# Side-chain changes in a nanobody designed against FliS

The target is the flagellar secretion chaperone FliS from Gammaproteobacteria.

Target sequence: MNLALKKQFIKQYSDNYVETAVSEATPHKLVEMLYDAATRNIKLAKVFIQQGNNEKKSEHINKALAIINALRAGVDMDKGGEVAGNLFDLYDYCYRRLFEASLKNDTEVLDEILSHITSVSEAWKDMPENYRRASKAQIDQMSA

Starting nanobody, numbered sequentially along the chain: EVQLVESGGGLVQAGGSLRLSCVASGIISRSAVLAWYRQPPGNERDWVATIIRLFPSYADSVKGRFTVSRDNAKNTLYLQMNSLEPEDTATYYCWDDDHDIWGQGTLVTVSS

Co-folded model of the target and the binder:
Amino acid sequence: MNLALKKQFIKQYSDNYVETAVSEATPHKLVEMLYDAATRNIKLAKVFIQQGNNEKKSEHINKALAIINALRAGVDMDKGGEVAGNLFDLYDYCYRRLFEASLKNDTEVLDEILSHITSVSEAWKDMPENYRRASKAQIDQMSA
Amino acid sequence: EVQLVESGGGLVQAGGSLRLSCVASGIISRSAVLAWYRQPPGNERDWVATIIRLFPSYADSVKGRFTVSRDNAKNTLYLQMNSLEPEDTATYYCWDDDHDIWGQGTLVTVSS
């Protein structure tokens, strides 16, 4: 798992407890935590839209956008093959639709984006045990 | 220019199944994002399912009952609908994000 995703996760959670957990997590676990953080921020933005609090809504939308951008930037288009292209297109669509939903305060589009992130998060979590535990070895063997 | 044509709608009893097709003239195989929406009679259009390349996602109301898939060689998007309920009665539309185009719709009626 690349350094950009680690930096974005640390940036998303700015306290020392989160940074310590991130430094000990596998690359697979770090991406899983990014999906969870994006979901949480989108859900909070939806709540603040319903409350008419545009300042708090924008804060959480901006956090979600930053997470999705970090996930998108972490895709290795040169070496990742078809899977990398599929992930890039997913993040690109979610980023664009999230931005549009924030401009229009469209909570139905936010719910659609939540479904996309949840679906990919579930697929990420369902990877075979050896892939999830051996992600450090993948980094060492594949060398970027 | 890309045009979308839905088919496969009809009258079905509750608990039944239907498979909808959306055939594109043109380059649907290059579109990253394809979706199904539905408009119940007298209501607004609701999101049903989206497929982003290989990744399908579903509205909660259809999850586990509906399956979206694509066949790029045939320029076709599919929606397999199982365990249909009267609340699924609607006109179903396909949507292509890359071209921002909609089909004309196909009516699905689920009787109790």
């Amino acid at each position: 798992m690349n350094l950009a995703l680690k930096k974005q996760f640390i940036k998303q959670y700015s306290d020392n407890y989160v940074e310590t957990a991130v430094s000990e997590a596998t690359p697979h676990k770090l991406v899983e935590m990014l999906y969870d953080a994006a979901t949480r921020n989108i859900k909070l933005a939806k709540v603040f839209i319903q409350q008419g609090n545009n300042e708090k809504k924008s804060e959480h939308i901006n956090k979600a956008l930053a997470i999705i951008n970090a996930l998108r930037a972490g895709v290795d288009m040169d070496k990742g093959g078809e899977v990398a292209g599929n992930l890039f297109d997913l993040y690109d669509y979610c980023y664009r639709r999230l931005f549009e939903a924030s401009l229009k305060n469209d909570t139905e589009v936010l719910d659609e984006i939540l479904s996309h992130i949840t679906s990919v998060s579930e697929a990420w979590k369902d990877m075979p045990e050896n892939y999830r535990r051996a992600s450090k070895a993948q980094i060492d063997q594949m060398s970027a | 220019e890309v045009q979308l044509v839905e088919s496969g709608g009809g009258l079905v009893q509750a608990g039944g199944s239907l498979r909808l097709s959306c055939v594109a003239s043109g380059i649907i195989s290059r579109s990253a994002v394809l979706a199904w929406y539905r408009q119940p009679p007298g209501n607004e259009r609701d999101w049903v399912a989206t497929i982003i390349r290989l990744f399908p996602s579903y509205a909660d109301s259809v999850k586990g009952r509906f399956t979206v898939s694509r066949d790029n060689a045939k320029n076709t998007l599919y929606l397999q609908m199982n365990s249909l309920e009267p609340e699924d009665t609607a006109t179903y539309y396909c949507w292509d994000d890359d071209h921002d185009i909609w089909g004309q719709g196909t009516l699905v009626t689920v009787s109790s």

All structures and outcomes described here are computed predictions, and none has been measured in the laboratory.

## 1. A32→R + P56→T + S57→H

In the binder, A32 (CDR1) rests against target D89. In CDR2, P56 grazes target S119, while S57 contacts S115 and H116 and hydrogen-bonds to H116 and S119. The mutant is a poorer predicted binder, so the starting design remains the parent sequence. R32 forms salt bridges with target D89 and D92 but approaches the like-charged R96. T56 makes no steady contact, and H57 loses S115 and the bond to H116. Any of the three changes could contribute.

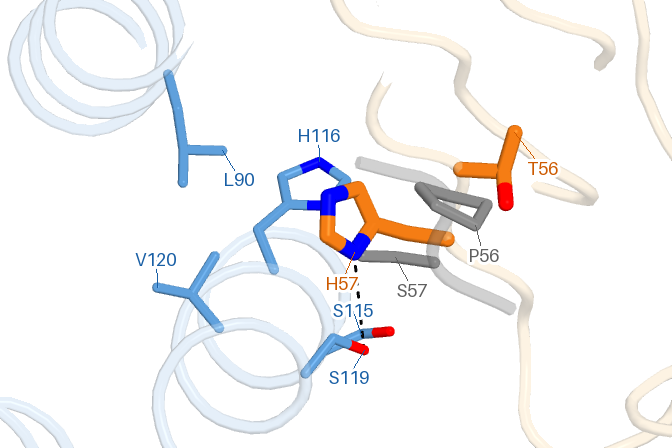
S57→H and P56→T near target S115, H116 and S119, with old side chains gray, new ones orange and target residues blue. Only one of the repeated predictions is pictured each time, with dashes for its possible hydrogen bonds; a bond that most other predictions lack is treated as absent in the text.

## 2. S57→H

Here the binder's S57, with its bonds to target H116 and S119, is changed alone. Predicted binding is much weaker, and the mutant cannot be placed reliably. Histidine may be awkwardly large here, although the contacts do not explain why it fares less badly in the first mutant.

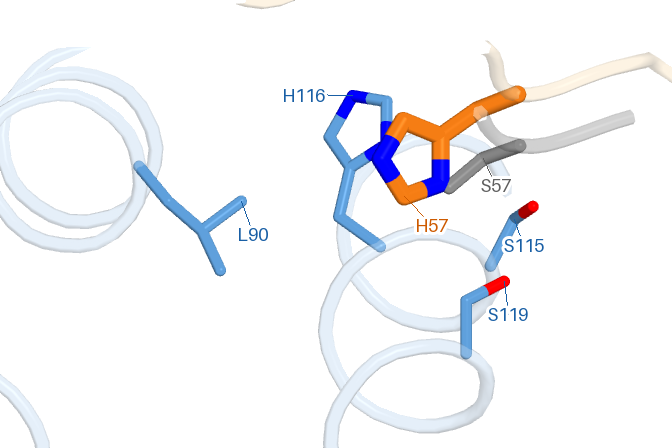
S57→H beside target L90, S115, H116 and S119.

## 3. D97→Y

Binder D97, in CDR3, lies against target Y93 and forms a salt bridge with R96. The mutant is expected to be a much stronger binder and becomes the parent sequence. Y97 keeps the Y93 contact and hydrogen-bonds to target E100. Binder D98 takes over the bridge to R96, and binder W95 now meets target R97. Tyrosine probably adds surface and reach without sacrificing the charge pair.

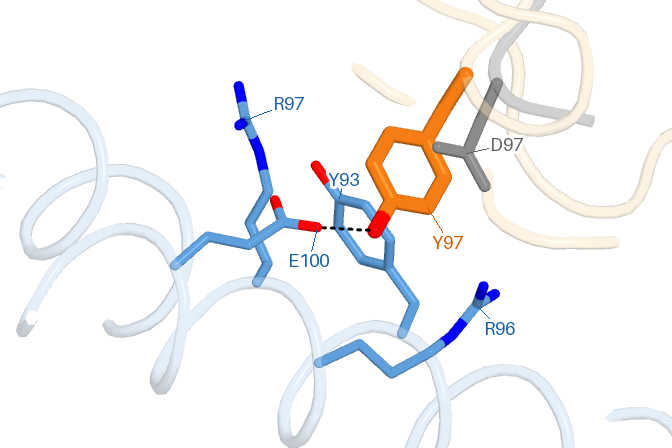
D97→Y with target Y93, R96, R97 and E100.

## 4. T50→G + I52→Y + Y97→K

In CDR2, binder T50 bonds to target E112 and touches H116, and I52 sits among D89, L90, Y93 and H116. Binder Y97 engages target Y93 and E100. This combination is a far poorer predicted binder, with no dependable binding position. Glycine removes a hydroxyl, tyrosine may crowd the isoleucine site, and lysine brings positive charge near target arginines, but these effects cannot be separated.

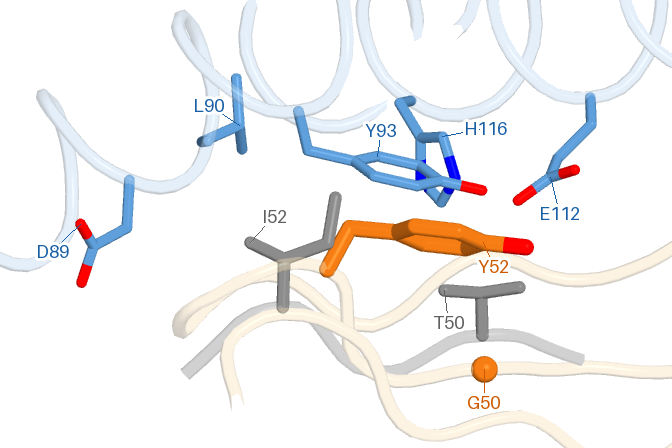
I52→Y and T50→G, laid onto the parent sequence's pose, with target D89, L90, Y93, E112 and H116.

## 5. F55→Y

The binder's F55, in CDR2, lies against target N86, L87 and L90. The added hydroxyl gives a much weaker predicted binder, and the change is dropped. Y55 touches the same residues, so the contacts offer no explanation. One possibility is the cost of burying a polar group beside two leucines.

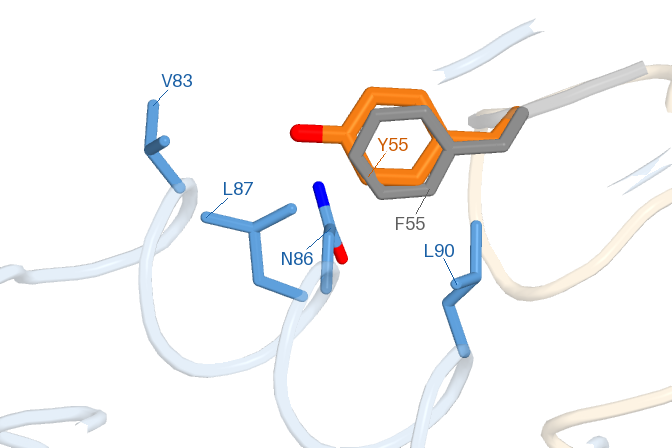
F55→Y near target V83, N86, L87 and L90.

## 6. L54→T

Binder L54, also in CDR2, contacts only target N86. With threonine the design is a better predicted binder, and it becomes the parent sequence. T54 scarcely reaches N86, so added contact is not the reason. A small polar residue may suit this apparently exposed spot better than leucine.

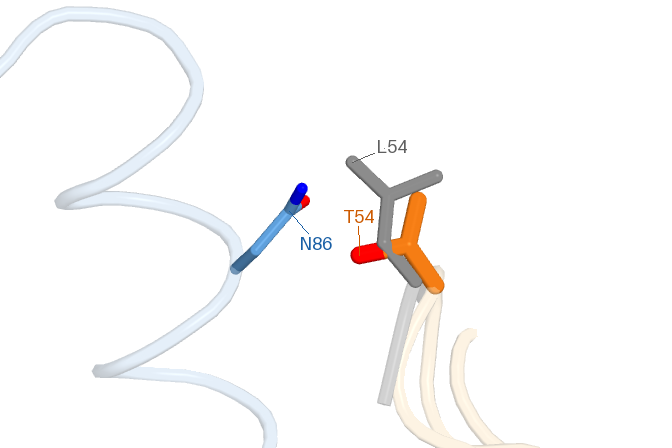
L54→T beside target N86.

## 7. T54→K + F55→W + S57→A

In the parent sequence, T54 brushes target N86, F55 covers N86, L87 and L90, and S57 touches S115 and bonds to H116. The mutant is expected to be a weaker binder and is set aside. K54 finds no stable partner. W55 shifts to target L90, V120, A123 and M142, while A57 stays against S115 and H116 without the hydrogen bond. No single change can be blamed.

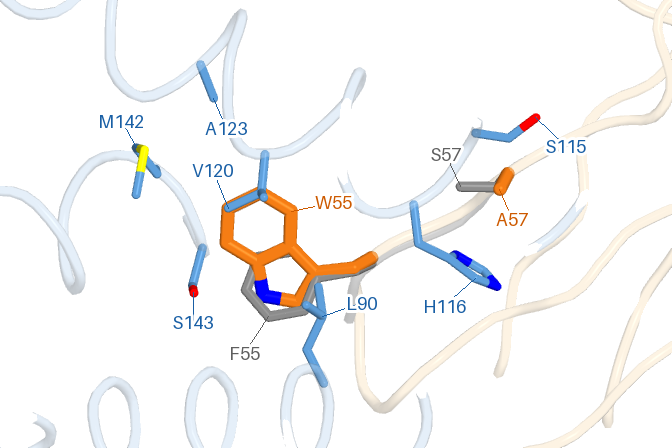
F55→W and S57→A with target L90, S115, H116, V120, A123 and M142.

## 8. I52→L + T54→S + Y97→I

Binder I52 contacts target L90, Y93 and H116, T54 skims N86, and Y97 spans Y93, R96 and E100. A much poorer predicted binder results, and its position on the target is uncertain. Isoleucine cannot replace tyrosine's hydrogen bond to E100, and leucine branches differently from the isoleucine at 52. Either could matter, as could the serine.

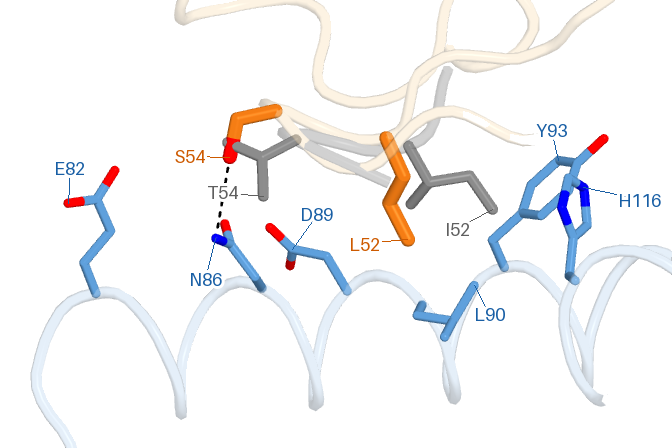
I52→L and T54→S near target N86, D89, L90, Y93 and H116.

## 9. I52→V + F55→W + S57→A

These changes replace binder I52 (against target L90, Y93 and H116), F55 (against N86, L87 and L90) and S57 (against S115 and H116). The mutant is a better predicted binder, and all three changes enter the parent sequence. V52 touches target D89, L90 and Y93, W55 reaches N86, L90, V120 and A123, and A57 keeps both of serine's neighbors. Binder T50 also gains contact with Y93.

The same tryptophan and alanine appear in mutant 7, so their outcome depends on the accompanying changes. Valine may make room for the larger ring, or K54 may have masked a benefit.

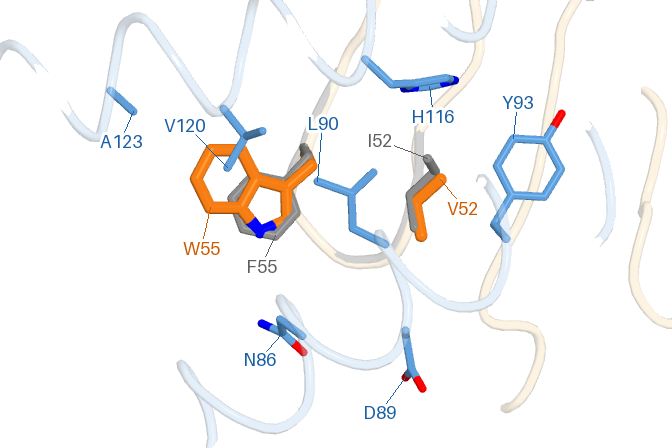
F55→W and I52→V among target N86, D89, L90, Y93, H116, V120 and A123.

## 10. V33→L

The binder's V33, in CDR1, sits against target Y93. Lengthening it is expected to give a far weaker binder, and valine is retained. L33 still touches Y93, leaving the loss unexplained by contacts. The extra bulk may fit poorly where several binder residues converge on one ring.

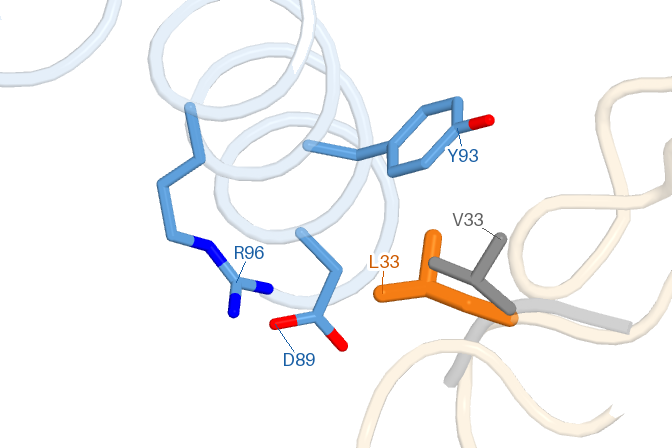
V33→L near target D89, Y93 and R96.

## 11. A32→L + T54→Y + Y97→N

In the parent sequence, A32 contacts target D89, T54 now hydrogen-bonds to N86, and Y97 engages Y93, R97 and E100. Together the changes make a much poorer predicted binder. All three new side chains only graze the target. Binder R53 loses its packing against D89, and D98 loses its bridge to R96. New contacts from binder W47, R53 and P56 apparently do not compensate.

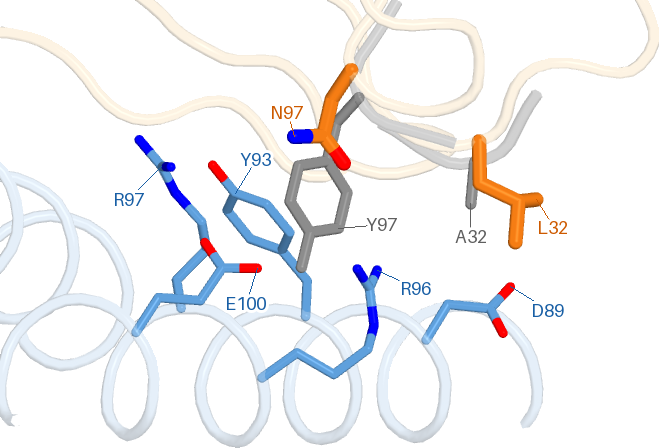
Y97→N and A32→L with target D89, Y93, R96, R97 and E100.

## 12. Y97→D

Binder Y97, which lies along target Y93 and R97 and bonds to E100, reverts to aspartate. The mutant is expected to be a weaker binder, so tyrosine stays. D97 touches Y93 and regains the bridge to R96, but binder D98 loses its own bridge and W95 loses target R97. This reversal of mutant 3 suggests that charge cannot replace tyrosine's broader contact.

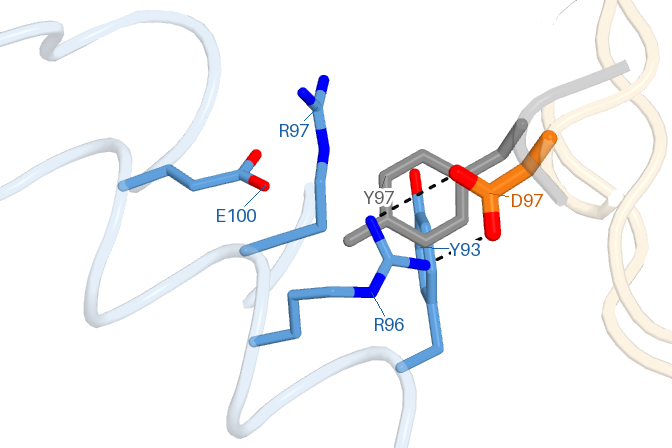
Y97→D with target Y93, R96, R97 and E100.

## 13. Y97→Q

Glutamine now replaces the binder's tyrosine against target Y93, R97 and E100. The result is a poorer predicted binder. Q97 keeps only Y93, while the bond from binder Y37 to target R97 and the bridge from D98 to R96 both disappear. The aromatic ring may therefore help to position its neighbors.

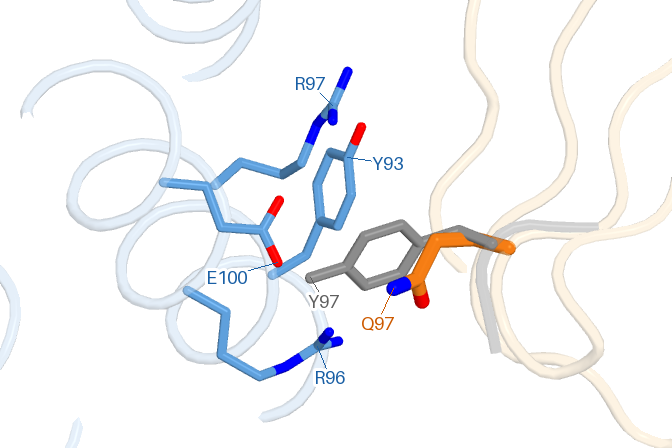
Y97→Q with target Y93, R96, R97 and E100.

## 14. T50→K

Binder T50 lies against target Y93 and H116 and hydrogen-bonds to E112. The mutant is expected to be a much weaker binder, and no reliable pose emerges. Although lysine could in principle pair with E112, it is probably too long for a site that threonine already fills.

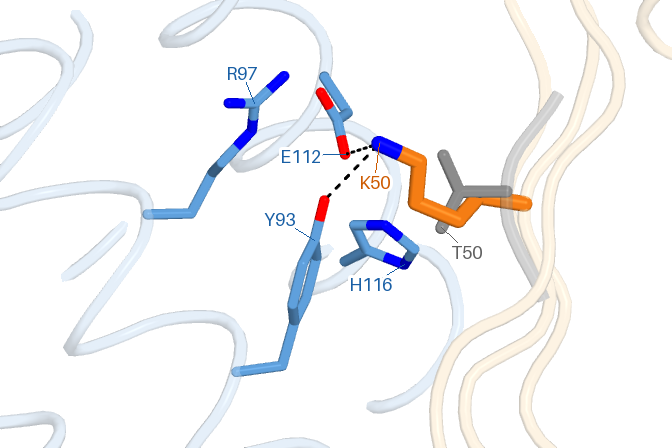
T50→K near target Y93, R97, E112 and H116.

## 15. Y58→F

The binder's Y58, in CDR2, makes only glancing contact with target S115. The mutant is a comparable predicted binder, and the parent sequence is kept. F58 is equally peripheral, which suggests that the hydroxyl contributes little.

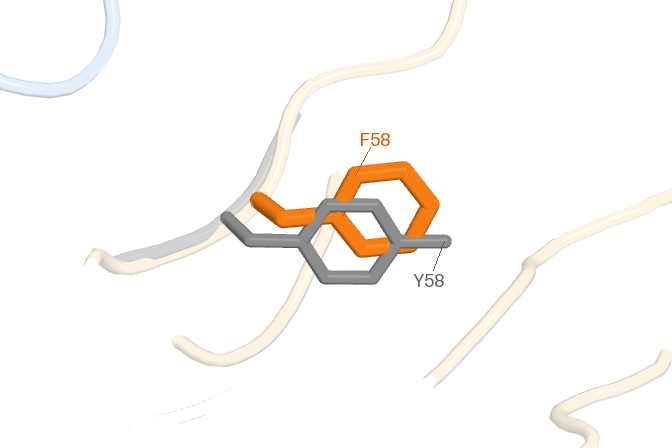
Y58→F, with no target residue close enough to be drawn.

## 16. R53→V

Binder R53, in CDR2, contacts target N86 and D89 and forms a salt bridge with the latter. Valine yields a far poorer predicted binder and is not adopted. V53 touches both residues but cannot form the bridge, and binder T54 and W55 lose their hold on N86. The charge pair probably anchors this stretch of the loop.

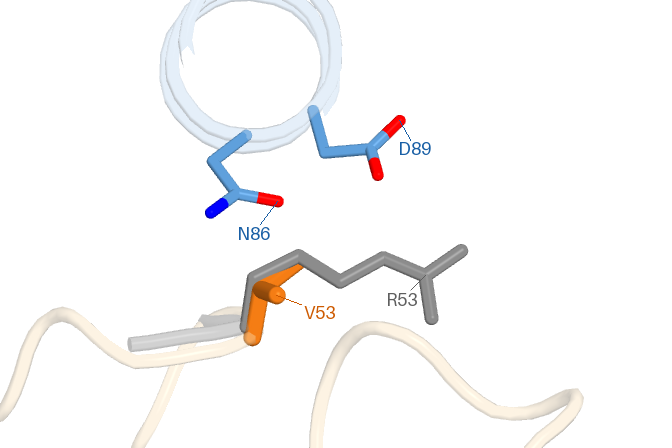
R53→V beside target N86 and D89.

## The resulting design and the target's preferences

The best design is mutant 9, which carries I52→V + L54→T + F55→W + S57→A + D97→Y. It is expected to be a much stronger binder than the starting nanobody, and its interface is modelled with confidence.

Final sequence: EVQLVESGGGLVQAGGSLRLSCVASGIISRSAVLAWYRQPPGNERDWVATIVRTWPAYADSVKGRFTVSRDNAKNTLYLQMNSLEPEDTATYYCWDYDHDIWGQGTLVTVSS

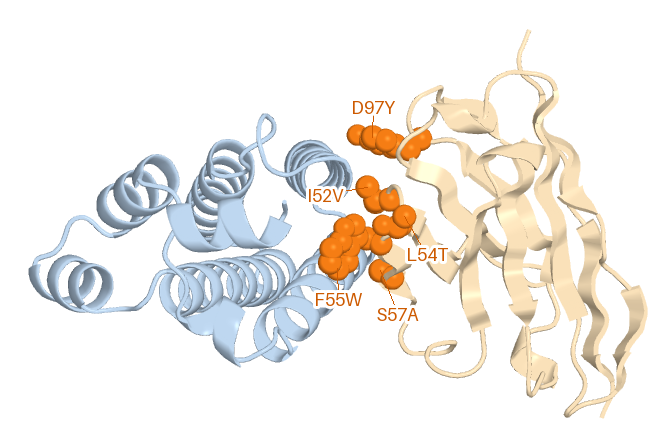
The final complex, with the target pale blue, the binder pale orange and the side chains that differ from the start as orange spheres.

On this helical face of FliS, the predictions favor compact residues around target Y93 and H116: valine at binder position 33, threonine at 50, and valine or isoleucine at 52. They favor tyrosine at binder 97, spanning target Y93, R97 and E100, with D98 beside it pairing with R96. Arginine at binder 53 supplies the salt bridge to target D89, and threonine suits 54 beside N86. Tryptophan at 55, against target L90, V120 and A123, and alanine at 57 are favored only as tested together with V52.

The predictions argue against leucine at binder 33, lysine at 50, valine at 53, tyrosine at 55, histidine at 57, and aspartate or glutamine at 97. Position 58 accepts either tyrosine or phenylalanine.